Changing a minibinder against a cyanobacterial nucleotidyltransferase

The target is a putative nucleotidyltransferase from Cyanophyceae, or possibly one domain of it.

Target sequence: MNSYKATARRRKQSAIAQTEKRWQQAQIIAQQASNFLRQEYGEIQVILFGSSTQRDRFHLHSDIDLAIKGLPPEHFFKVVAQLQDLSPEFQVDLVQLEYCQNSLHQLILEEGKPL

The starting binder is a helical protein of 74 residues: MDYRELQRLQREIARAYRELERAKERGDRSARFRFYARLLERLLARLGRLMGEAQQRRQYRSYRRFVEEEFFGR

Predicted structure:
């Protein structure tokens, strides 16, 4: 194998390994966020959605997208700030399931992963 | 509406809200508190203009009422 093909293979393998590590971190952070929110706010539902729900949709720039149901709306922006503090490596985005756009609500119900 | 633009705006609002909350806990009525209060008002106005569906507007109105009571005594 010539040096160009060997170098390209190593770079591809490194990118795959980096993406796999980030994927595993995203699953851990998403579960930690759910556990924190239940501890702080009681009986709520937290649902992971977006590219972080399926390994084959996940990439190095994927955000963690969370939906929440049962959170009093006055706490929403406090929670957004708290979630940003969980990890410097991820943007953690939040929607309230009761109030998001109808098309997004449907997507979350169809494809979301309860946490 | 652009989901990513909405998410960026919500993060800006959350940051301003956190600064006001910290200032309130310290009893701080300085120029810093007034700066973040004015910033929060401007950001919430922008958020309101992005709310196109009825349930989104209900979320916005609920949060406006809370912020007005919490920081502005209304």
């Amino acid at each position: 194998m010539n040096s160009y093909k060997a170098t390209a293979r190593r770079r591809k393998q490194s990118a795959i390994a980096q993406t796999e590590k980030r994927w595993q971190q995203a699953q851990i952070i998403a579960q930690q966020a759910s556990n924190f929110l239940r501890q702080e706010y009681g009986e709520i539902q937290v649902i992971l959605f977006g590219s972080s729900t399926q390994r084959d949709r996940f990439h190095l720039h994927s955000d963690i997208d969370l939906a929440i149901k049962g959170l009093p709306p006055e706490h929403f922006f406090k929670v957004v700030a708290q979630l940003q503090d969980l990890s410097p490596e991820f943007q953690v985005d939040l929607v309230q399931l009761e109030y998001c756009q109808n098309s997004l609500h449907q997507l979350i119900l169809e494809e979301g992963k309860p946490l | 509406m652009d989901y990513r633009e909405l998410q960026r705006l919500q993060r800006e609002i959350a940051r301003a809200y956190r600064e006001l909350e910290r200032a309130k806990e310290r009893g701080d009525r300085s120029a810093r508190f007034r700066f973040y209060a004015r910033l929060l008002e401007r950001l919430l106005a922008r958020l309101g203009r992005l709310m196109g569906e009825a349930q989104q507007r209900r979320q916005y109105r609920s949060y406006r009422r809370f912020v007005e009571e919490e920081f502005f005594g209304r």

The site on the target includes a helical face running from P73 to D85, strands carrying D65 and D93 to Q96, and a stretch from E98 to L104. All structures and binding outcomes here are computed predictions, not measurements. Each mutant is compared with the parent, meaning the best design so far, and the positions being changed are always the binder's.

1. With S to L at position 62 and F to H at position 66, the binder likely ranks above the starting design in predicted binding. Both sit in helix 3. Leucine keeps serine's contact with target P73 and also reaches Y99, while histidine stays against target E74 and adds a hydrogen bond to its backbone. More nonpolar contact and a polar ring beside an acidic residue are both plausible gains, but their effects can't be separated. This mutant becomes the parent.

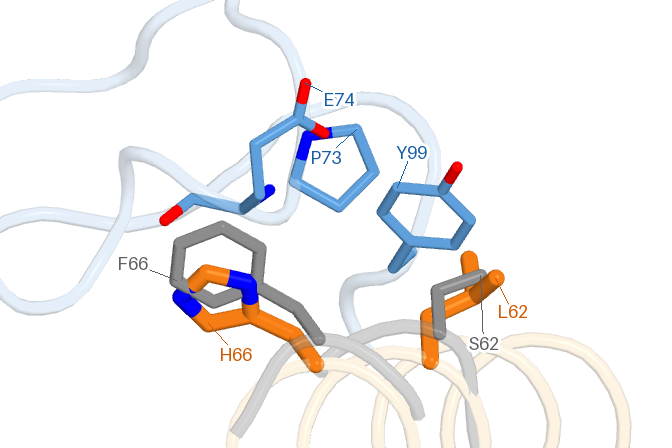
S to L at 62 and F to H at 66 near target P73, E74 and Y99, with old side chains gray, new ones orange and target residues blue. Only one of the repeated predictions is pictured each time, with dashes for its possible hydrogen bonds; a bond that most other predictions lack is treated as absent in the text.

2. With Q to W at position 7, predicted affinity stays about where it was. In helix 1, glutamine lies against target D93 and hydrogen bonds to the L94 backbone. Tryptophan gives up that bond but reaches target F49 and V95, while binder Y3 loses its contacts with F49 and D65. The new ring seems to gain about as much as it displaces, and the parent stays.

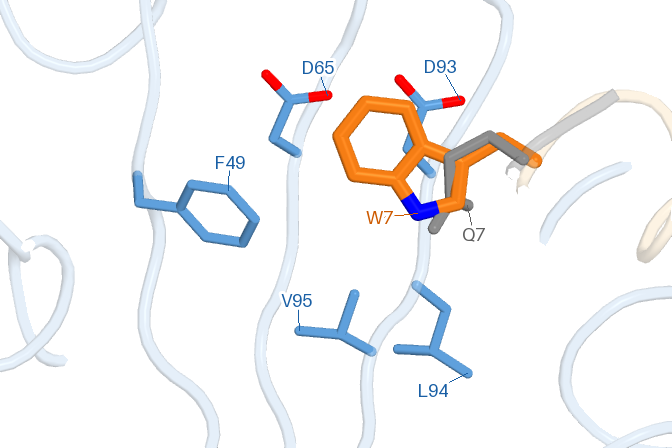
Q to W at 7, with target F49, D65, D93, L94 and V95.

3. A quick pass on M to L at position 1 and L to V at position 44 suggests they hurt predicted binding. The terminal methionine rests on target Q101, which leucine only grazes. In helix 2, L44 just reaches target F77, and the shorter valine has no lasting target contact. Binder R4 also loses its salt bridge to target D93. These small losses may add up, though neither change is tested alone. The pair is dropped.

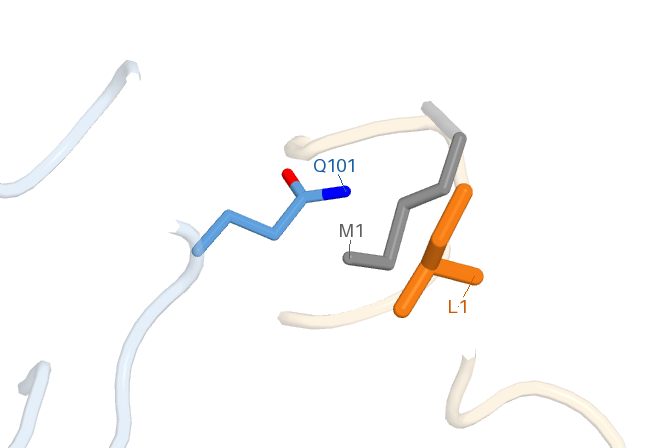
M to L at 1, beside target Q101.

4. Carrying Q to R at position 59, the modelled complex appears much less stable than the parent's. The local contacts don't explain it: in helix 3, both residues hydrogen bond to target Q96 and lie against Y99. Farther away, binder M1 and Y3 lose contacts while other residues gain some with target F77 and K78. The long, charged side chain may shift how the binder sits, but that is a guess. Glutamine stays.

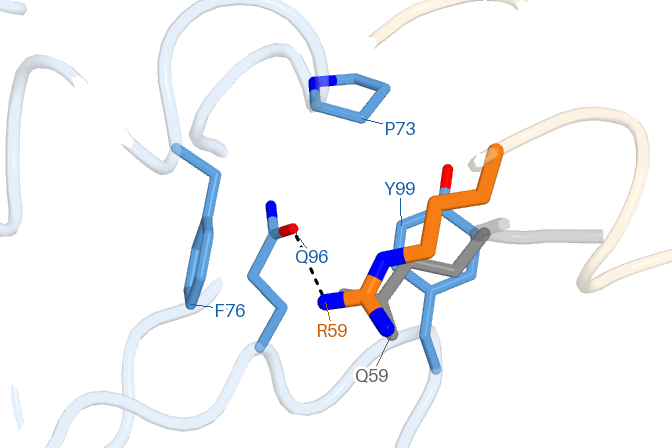
Q to R at 59, with target P73, F76, Q96 and Y99.

5. As far as predicted binding goes, Y to R at position 17 with E to L at position 53 is strongly detrimental. The mutant can't be placed reliably on the target. In the parent, Y17 in helix 1 covers target F77, and the loop residue E53 lies along target Q101 and N102, hydrogen bonding to the N102 backbone. Arginine would bring positive charge near target K78, and leucine's side chain can't hydrogen bond. Either could matter, and neither is kept.

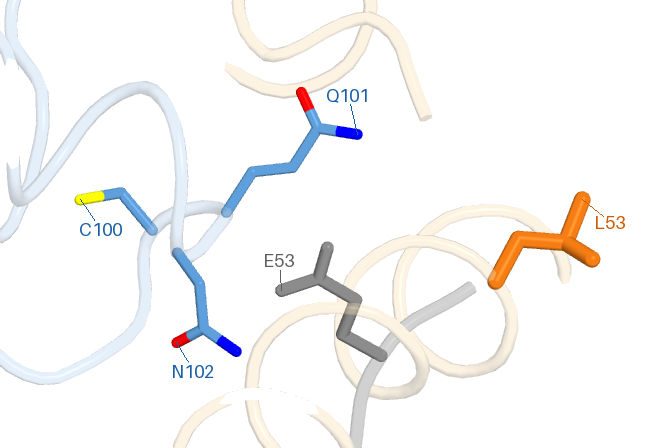
E to L at 53, overlaid on the parent's pose, with target C100, Q101 and N102.

6. With R to M at position 4 and Q to L at position 56, the binder likely ranks far below the parent in predicted binding. R4 in helix 1 forms salt bridges with target D63, D65 and D93, whereas methionine makes no persistent contact. In helix 3, Q56 rests against target Q101, but leucine only brushes Y99 and C100. Binder Y3 also loses contact with target F49 and D65. The salt bridges are tempting to blame, but a double mutant can't establish that. The parent stays.

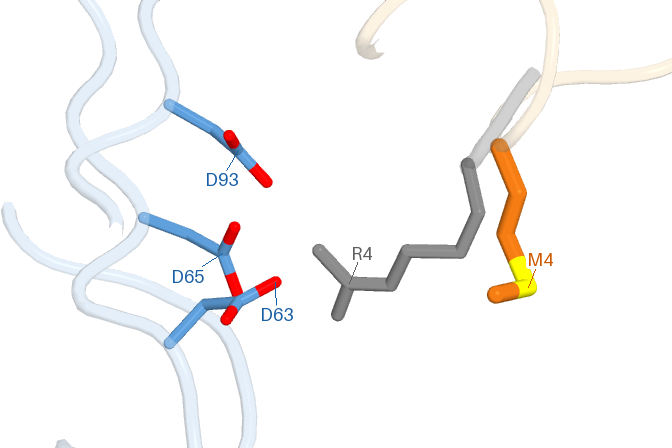
R to M at 4, with target D63, D65 and D93.

7. With E to R at position 53, predicted affinity falls sharply. Arginine hardly reaches target Q101 and loses glutamate's hold on N102. Binder Q55 and Q10 also lose their hydrogen bonds to the backbones of target C100 and L94. A carboxylate can accept a hydrogen bond from a backbone NH, which neither arginine's side chain nor leucine's in mutant 5 can do, so this loop probably needs an acceptor. Glutamate stays.

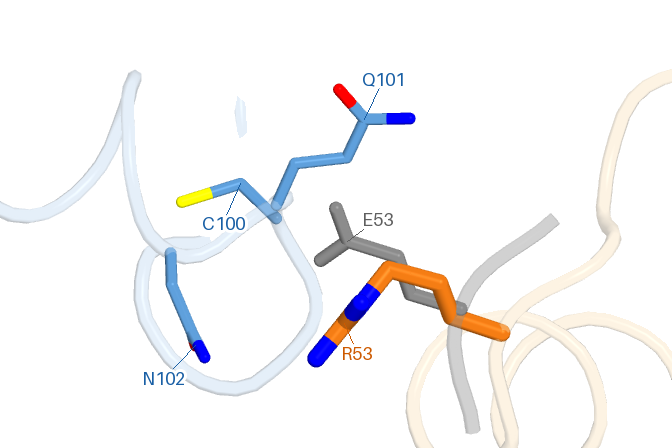
E to R at 53, with target C100, Q101 and N102.

8. A quick pass on A to G at position 14 and Q to E at position 56 suggests they weaken predicted binding. The methyl group of A14, in helix 1, nestles against target F77, V80 and A81. Glycine keeps only faint contact there and also tends to destabilize helices. Glutamate at 56 still meets target Q101, so the contacts point toward position 14, although the new charge could contribute. Neither change is kept.

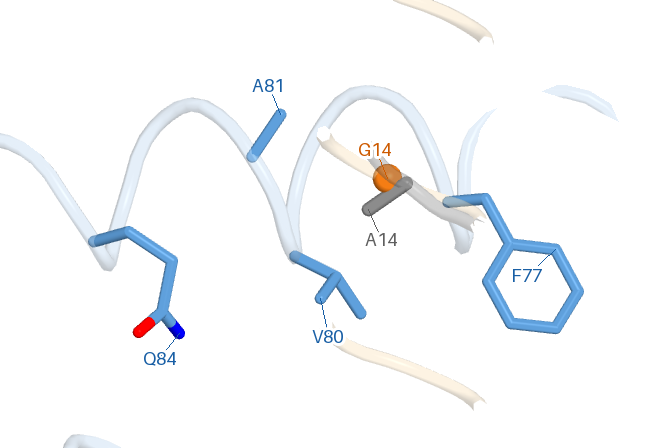
A to G at 14, with target F77, V80, A81 and Q84.

9. Carrying R to A at position 11 and A to L at position 14, the modelled complex appears far less stable, and no dependable binding arrangement emerges. In the parent, R11 in helix 1 lies along target Q84, hydrogen bonds to Q91 and pairs with D93. Alanine can do little of that, and leucine probably crowds the spot where A14 meets the target helix. Both changes are dropped.

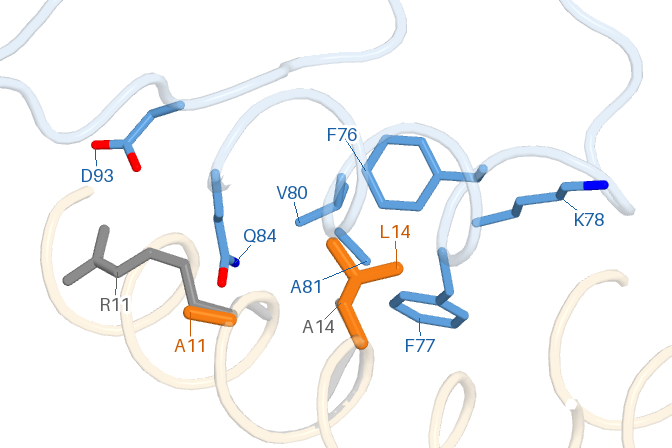
R to A at 11 and A to L at 14, overlaid on the parent's pose, with target F76, F77, K78, V80, A81, Q84 and D93.

10. For predicted binding, E to S at position 21 with Q to I at position 55 is very detrimental. E21 in helix 1 only skims target K78, and serine loses even that. Q55 in helix 3 hydrogen bonds to target N102 and the C100 backbone while lying against Y99, and isoleucine keeps only the Y99 contact. The missing amide is the likelier cause, though losing a charge near K78 may count too. The parent stays.

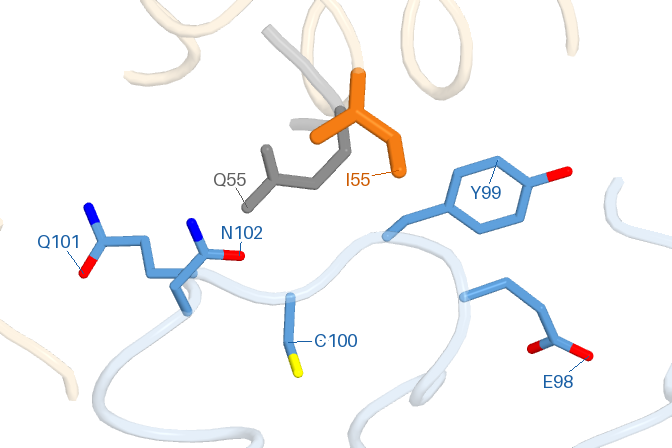
Q to I at 55, with target E98, Y99, C100, Q101 and N102.

11. With Y to F at position 3, the binder likely ranks alongside the parent in predicted binding. This helix 1 ring still sits against target F49, V95 and L104, but without the hydroxyl it no longer bonds to D65. Binder R4's salt bridges vanish as well. The ring's nonpolar contacts therefore seem to matter more than the polar network beside it. With no gain, tyrosine stays.

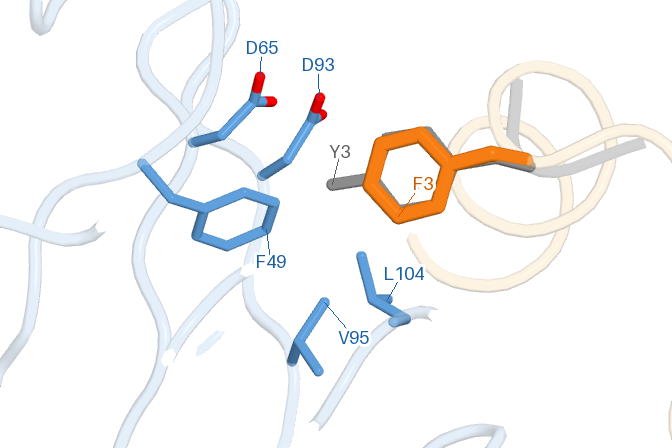
Y to F at 3, with target F49, D65, D93, V95 and L104.

12. With R to N at position 18, predicted affinity falls. From helix 1, arginine lies over target A81, hydrogen bonds to its backbone and forms a salt bridge with D85. The short, neutral asparagine retains only a light touch on A81. This position appears to reward reach and positive charge, so arginine stays.

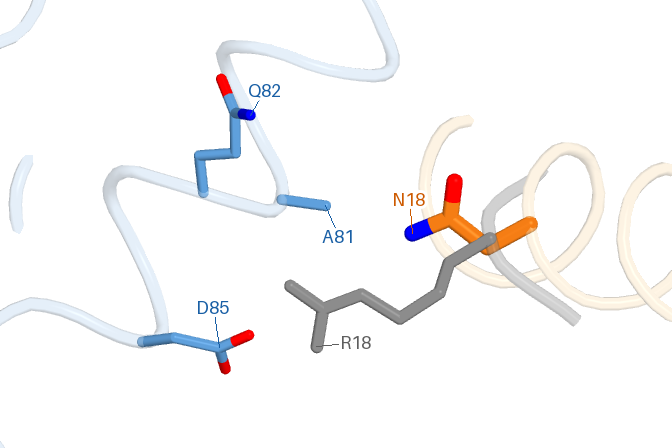
R to N at 18, with target A81, Q82 and D85.

13. A quick pass on Q to V at position 7 and R to Y at position 11 suggests they hurt predicted binding. Valine stays against target D93 but loses the bond to the L94 backbone. Tyrosine keeps target Q84 but loses the Q91 hydrogen bond and the D93 salt bridge. Mutant 2 tolerates losing the L94 bond, which casts suspicion on position 11, although valine lacks tryptophan's compensating contacts. The pair is dropped.

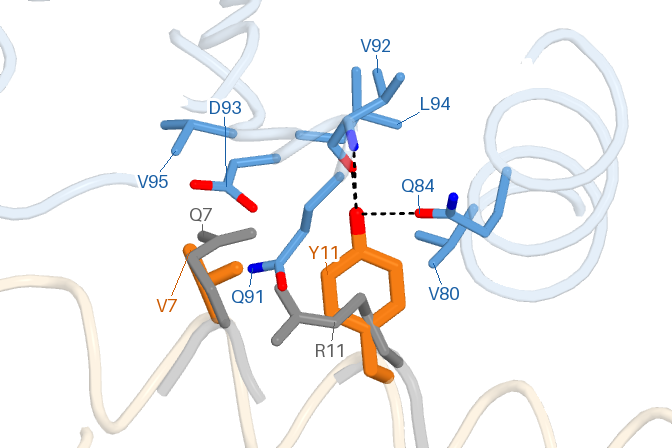
Q to V at 7 and R to Y at 11, with target V80, Q84, Q91, V92, D93, L94 and V95.

14. Carrying Y to L at position 63, the modelled complex appears more stable than the parent's. In helix 3, leucine keeps tyrosine's contacts with target F76 and F77 but gives up a hydrogen bond to Q96. Binder V67 now reaches target F77, and binder Y17 meets K78. Replacing the rigid ring may let the helices settle better around the target's phenylalanines. This mutant becomes the parent.

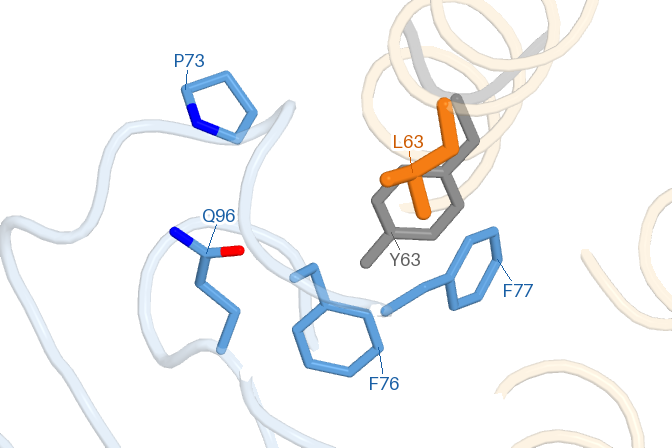
Y to L at 63, with target P73, F76, F77 and Q96.

15. As far as predicted binding goes, Q to F at position 59 is neutral. In this parent, glutamine contacts only target Y99, while phenylalanine also reaches P73, F76 and Q96. The contacts don't explain why this broader coverage brings no benefit, but the position evidently has room for a large uncharged side chain. The parent stays.

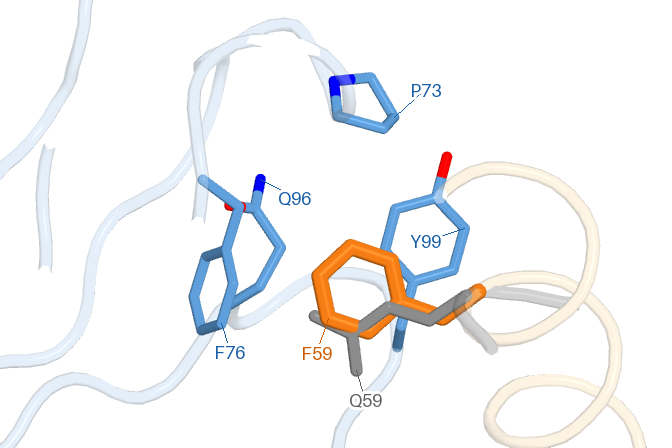
Q to F at 59, with target P73, F76, Q96 and Y99.

16. With R to Y at position 11 and A to I at position 14, the binder likely ranks far below the parent in predicted binding. Its position on the target becomes uncertain. Tyrosine can't reproduce R11's salt bridge to target D93, and branched isoleucine must fit where alanine meets V80 and A81. Mutant 13 still docks with tyrosine at 11, so crowding at 14 is a reasonable suspect, though the parent and accompanying change differ. Neither change is kept.

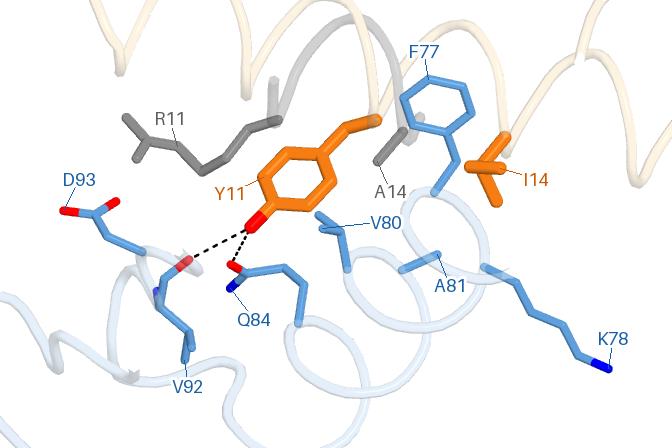
R to Y at 11 and A to I at 14, with target F77, K78, V80, A81, Q84, V92 and D93.

17. With R to L at position 4, predicted affinity is essentially unchanged. Leucine loses the salt bridges to target D63, D65 and D93 and makes no lasting contact in their place. Exposed charge pairs often contribute little because water competes for them, which may apply here. This also suggests that the drop in mutant 6 involves position 56 or the combination of changes. The parent stays.

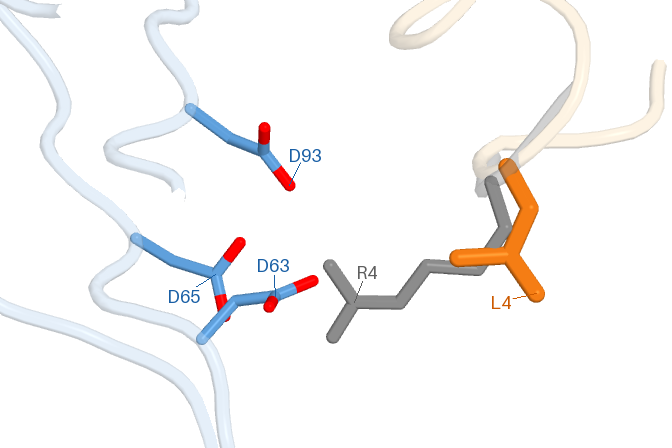
R to L at 4, with target D63, D65 and D93.

18. A quick pass on M to S at position 1 and Q to N at position 55 suggests no real change in predicted binding. Serine lets go of target Q101. Asparagine, though shorter than glutamine, preserves the Y99 contact and the hydrogen bonds to target N102 and the C100 backbone. Set beside the isoleucine in mutant 10, this suggests the amide matters more than its exact reach. The pair isn't carried forward.

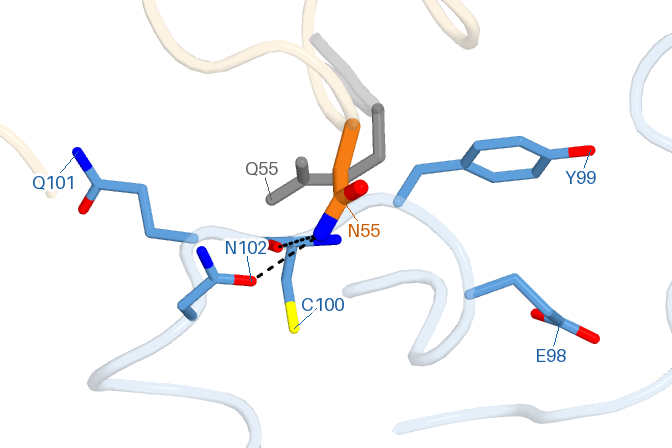
Q to N at 55, with target E98, Y99, C100, Q101 and N102.

19. Carrying Q to S at position 59 and L to R at position 63, the modelled complex appears as stable as the parent's. Serine still touches target Y99. Arginine keeps target F76 and F77, adds P73 and hydrogen bonds to Q96, while binder Q10 loses its bond to the L94 backbone. Arginine's flexible hydrocarbon stem may stand in for leucine, although the two changes could offset each other. The parent stays.

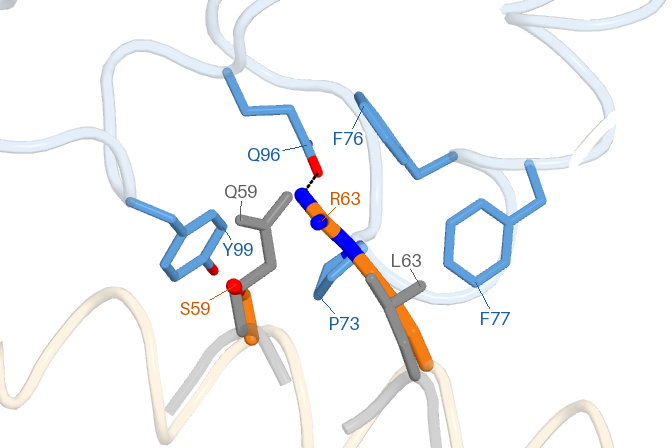
Q to S at 59 and L to R at 63, with target P73, F76, F77, Q96 and Y99.

The best design overall is mutant 14, which carries S to L at position 62, Y to L at position 63 and F to H at position 66, all in helix 3. It is predicted to bind far better than the starting design, and its interface is modelled with confidence.

Final sequence: MDYRELQRLQREIARAYRELERAKERGDRSARFRFYARLLERLLARLGRLMGEAQQRRQYRLLRRHVEEEFFGR

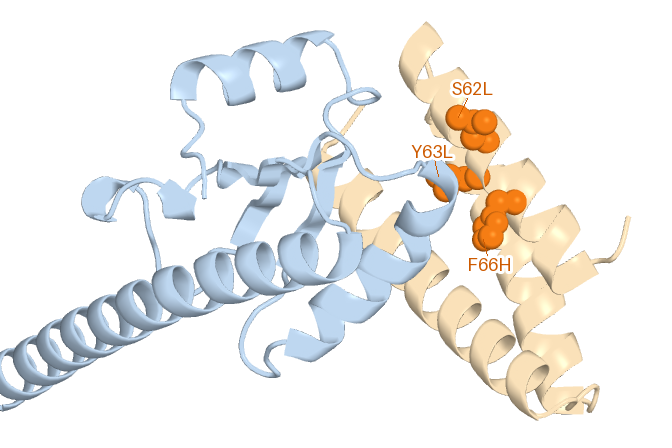
The final complex, with the target pale blue, the binder pale orange and side chains that differ from the start as orange spheres.

The predictions favor a binder that closely covers target F76 and F77, with Y17 and L63 among the surrounding residues. Leucine beats tyrosine at binder position 63, and L62 with H66 is favored as a pair beside target P73, E74 and Y99. Against target V80 and A81, binder position 14 seems to want alanine, since every mutant with a smaller or larger residue there fares worse, though always alongside another change.

The favored polar groups are an acceptor such as glutamate at binder position 53 and an amide at 55, both facing the target's C100 to N102 stretch. Arginine is favored at 18, opposite target D85, and probably at 11, opposite D93. Glutamine remains the safest choice at 56.

There is more freedom elsewhere in the binder: position 3 accepts either tyrosine or phenylalanine, 7 accepts tryptophan, and 4 can do without its salt bridges. The predictions argue against arginine at 53 or 59, bulk at 14, and nonpolar replacements for the hydrogen bonding groups at 53 and 55.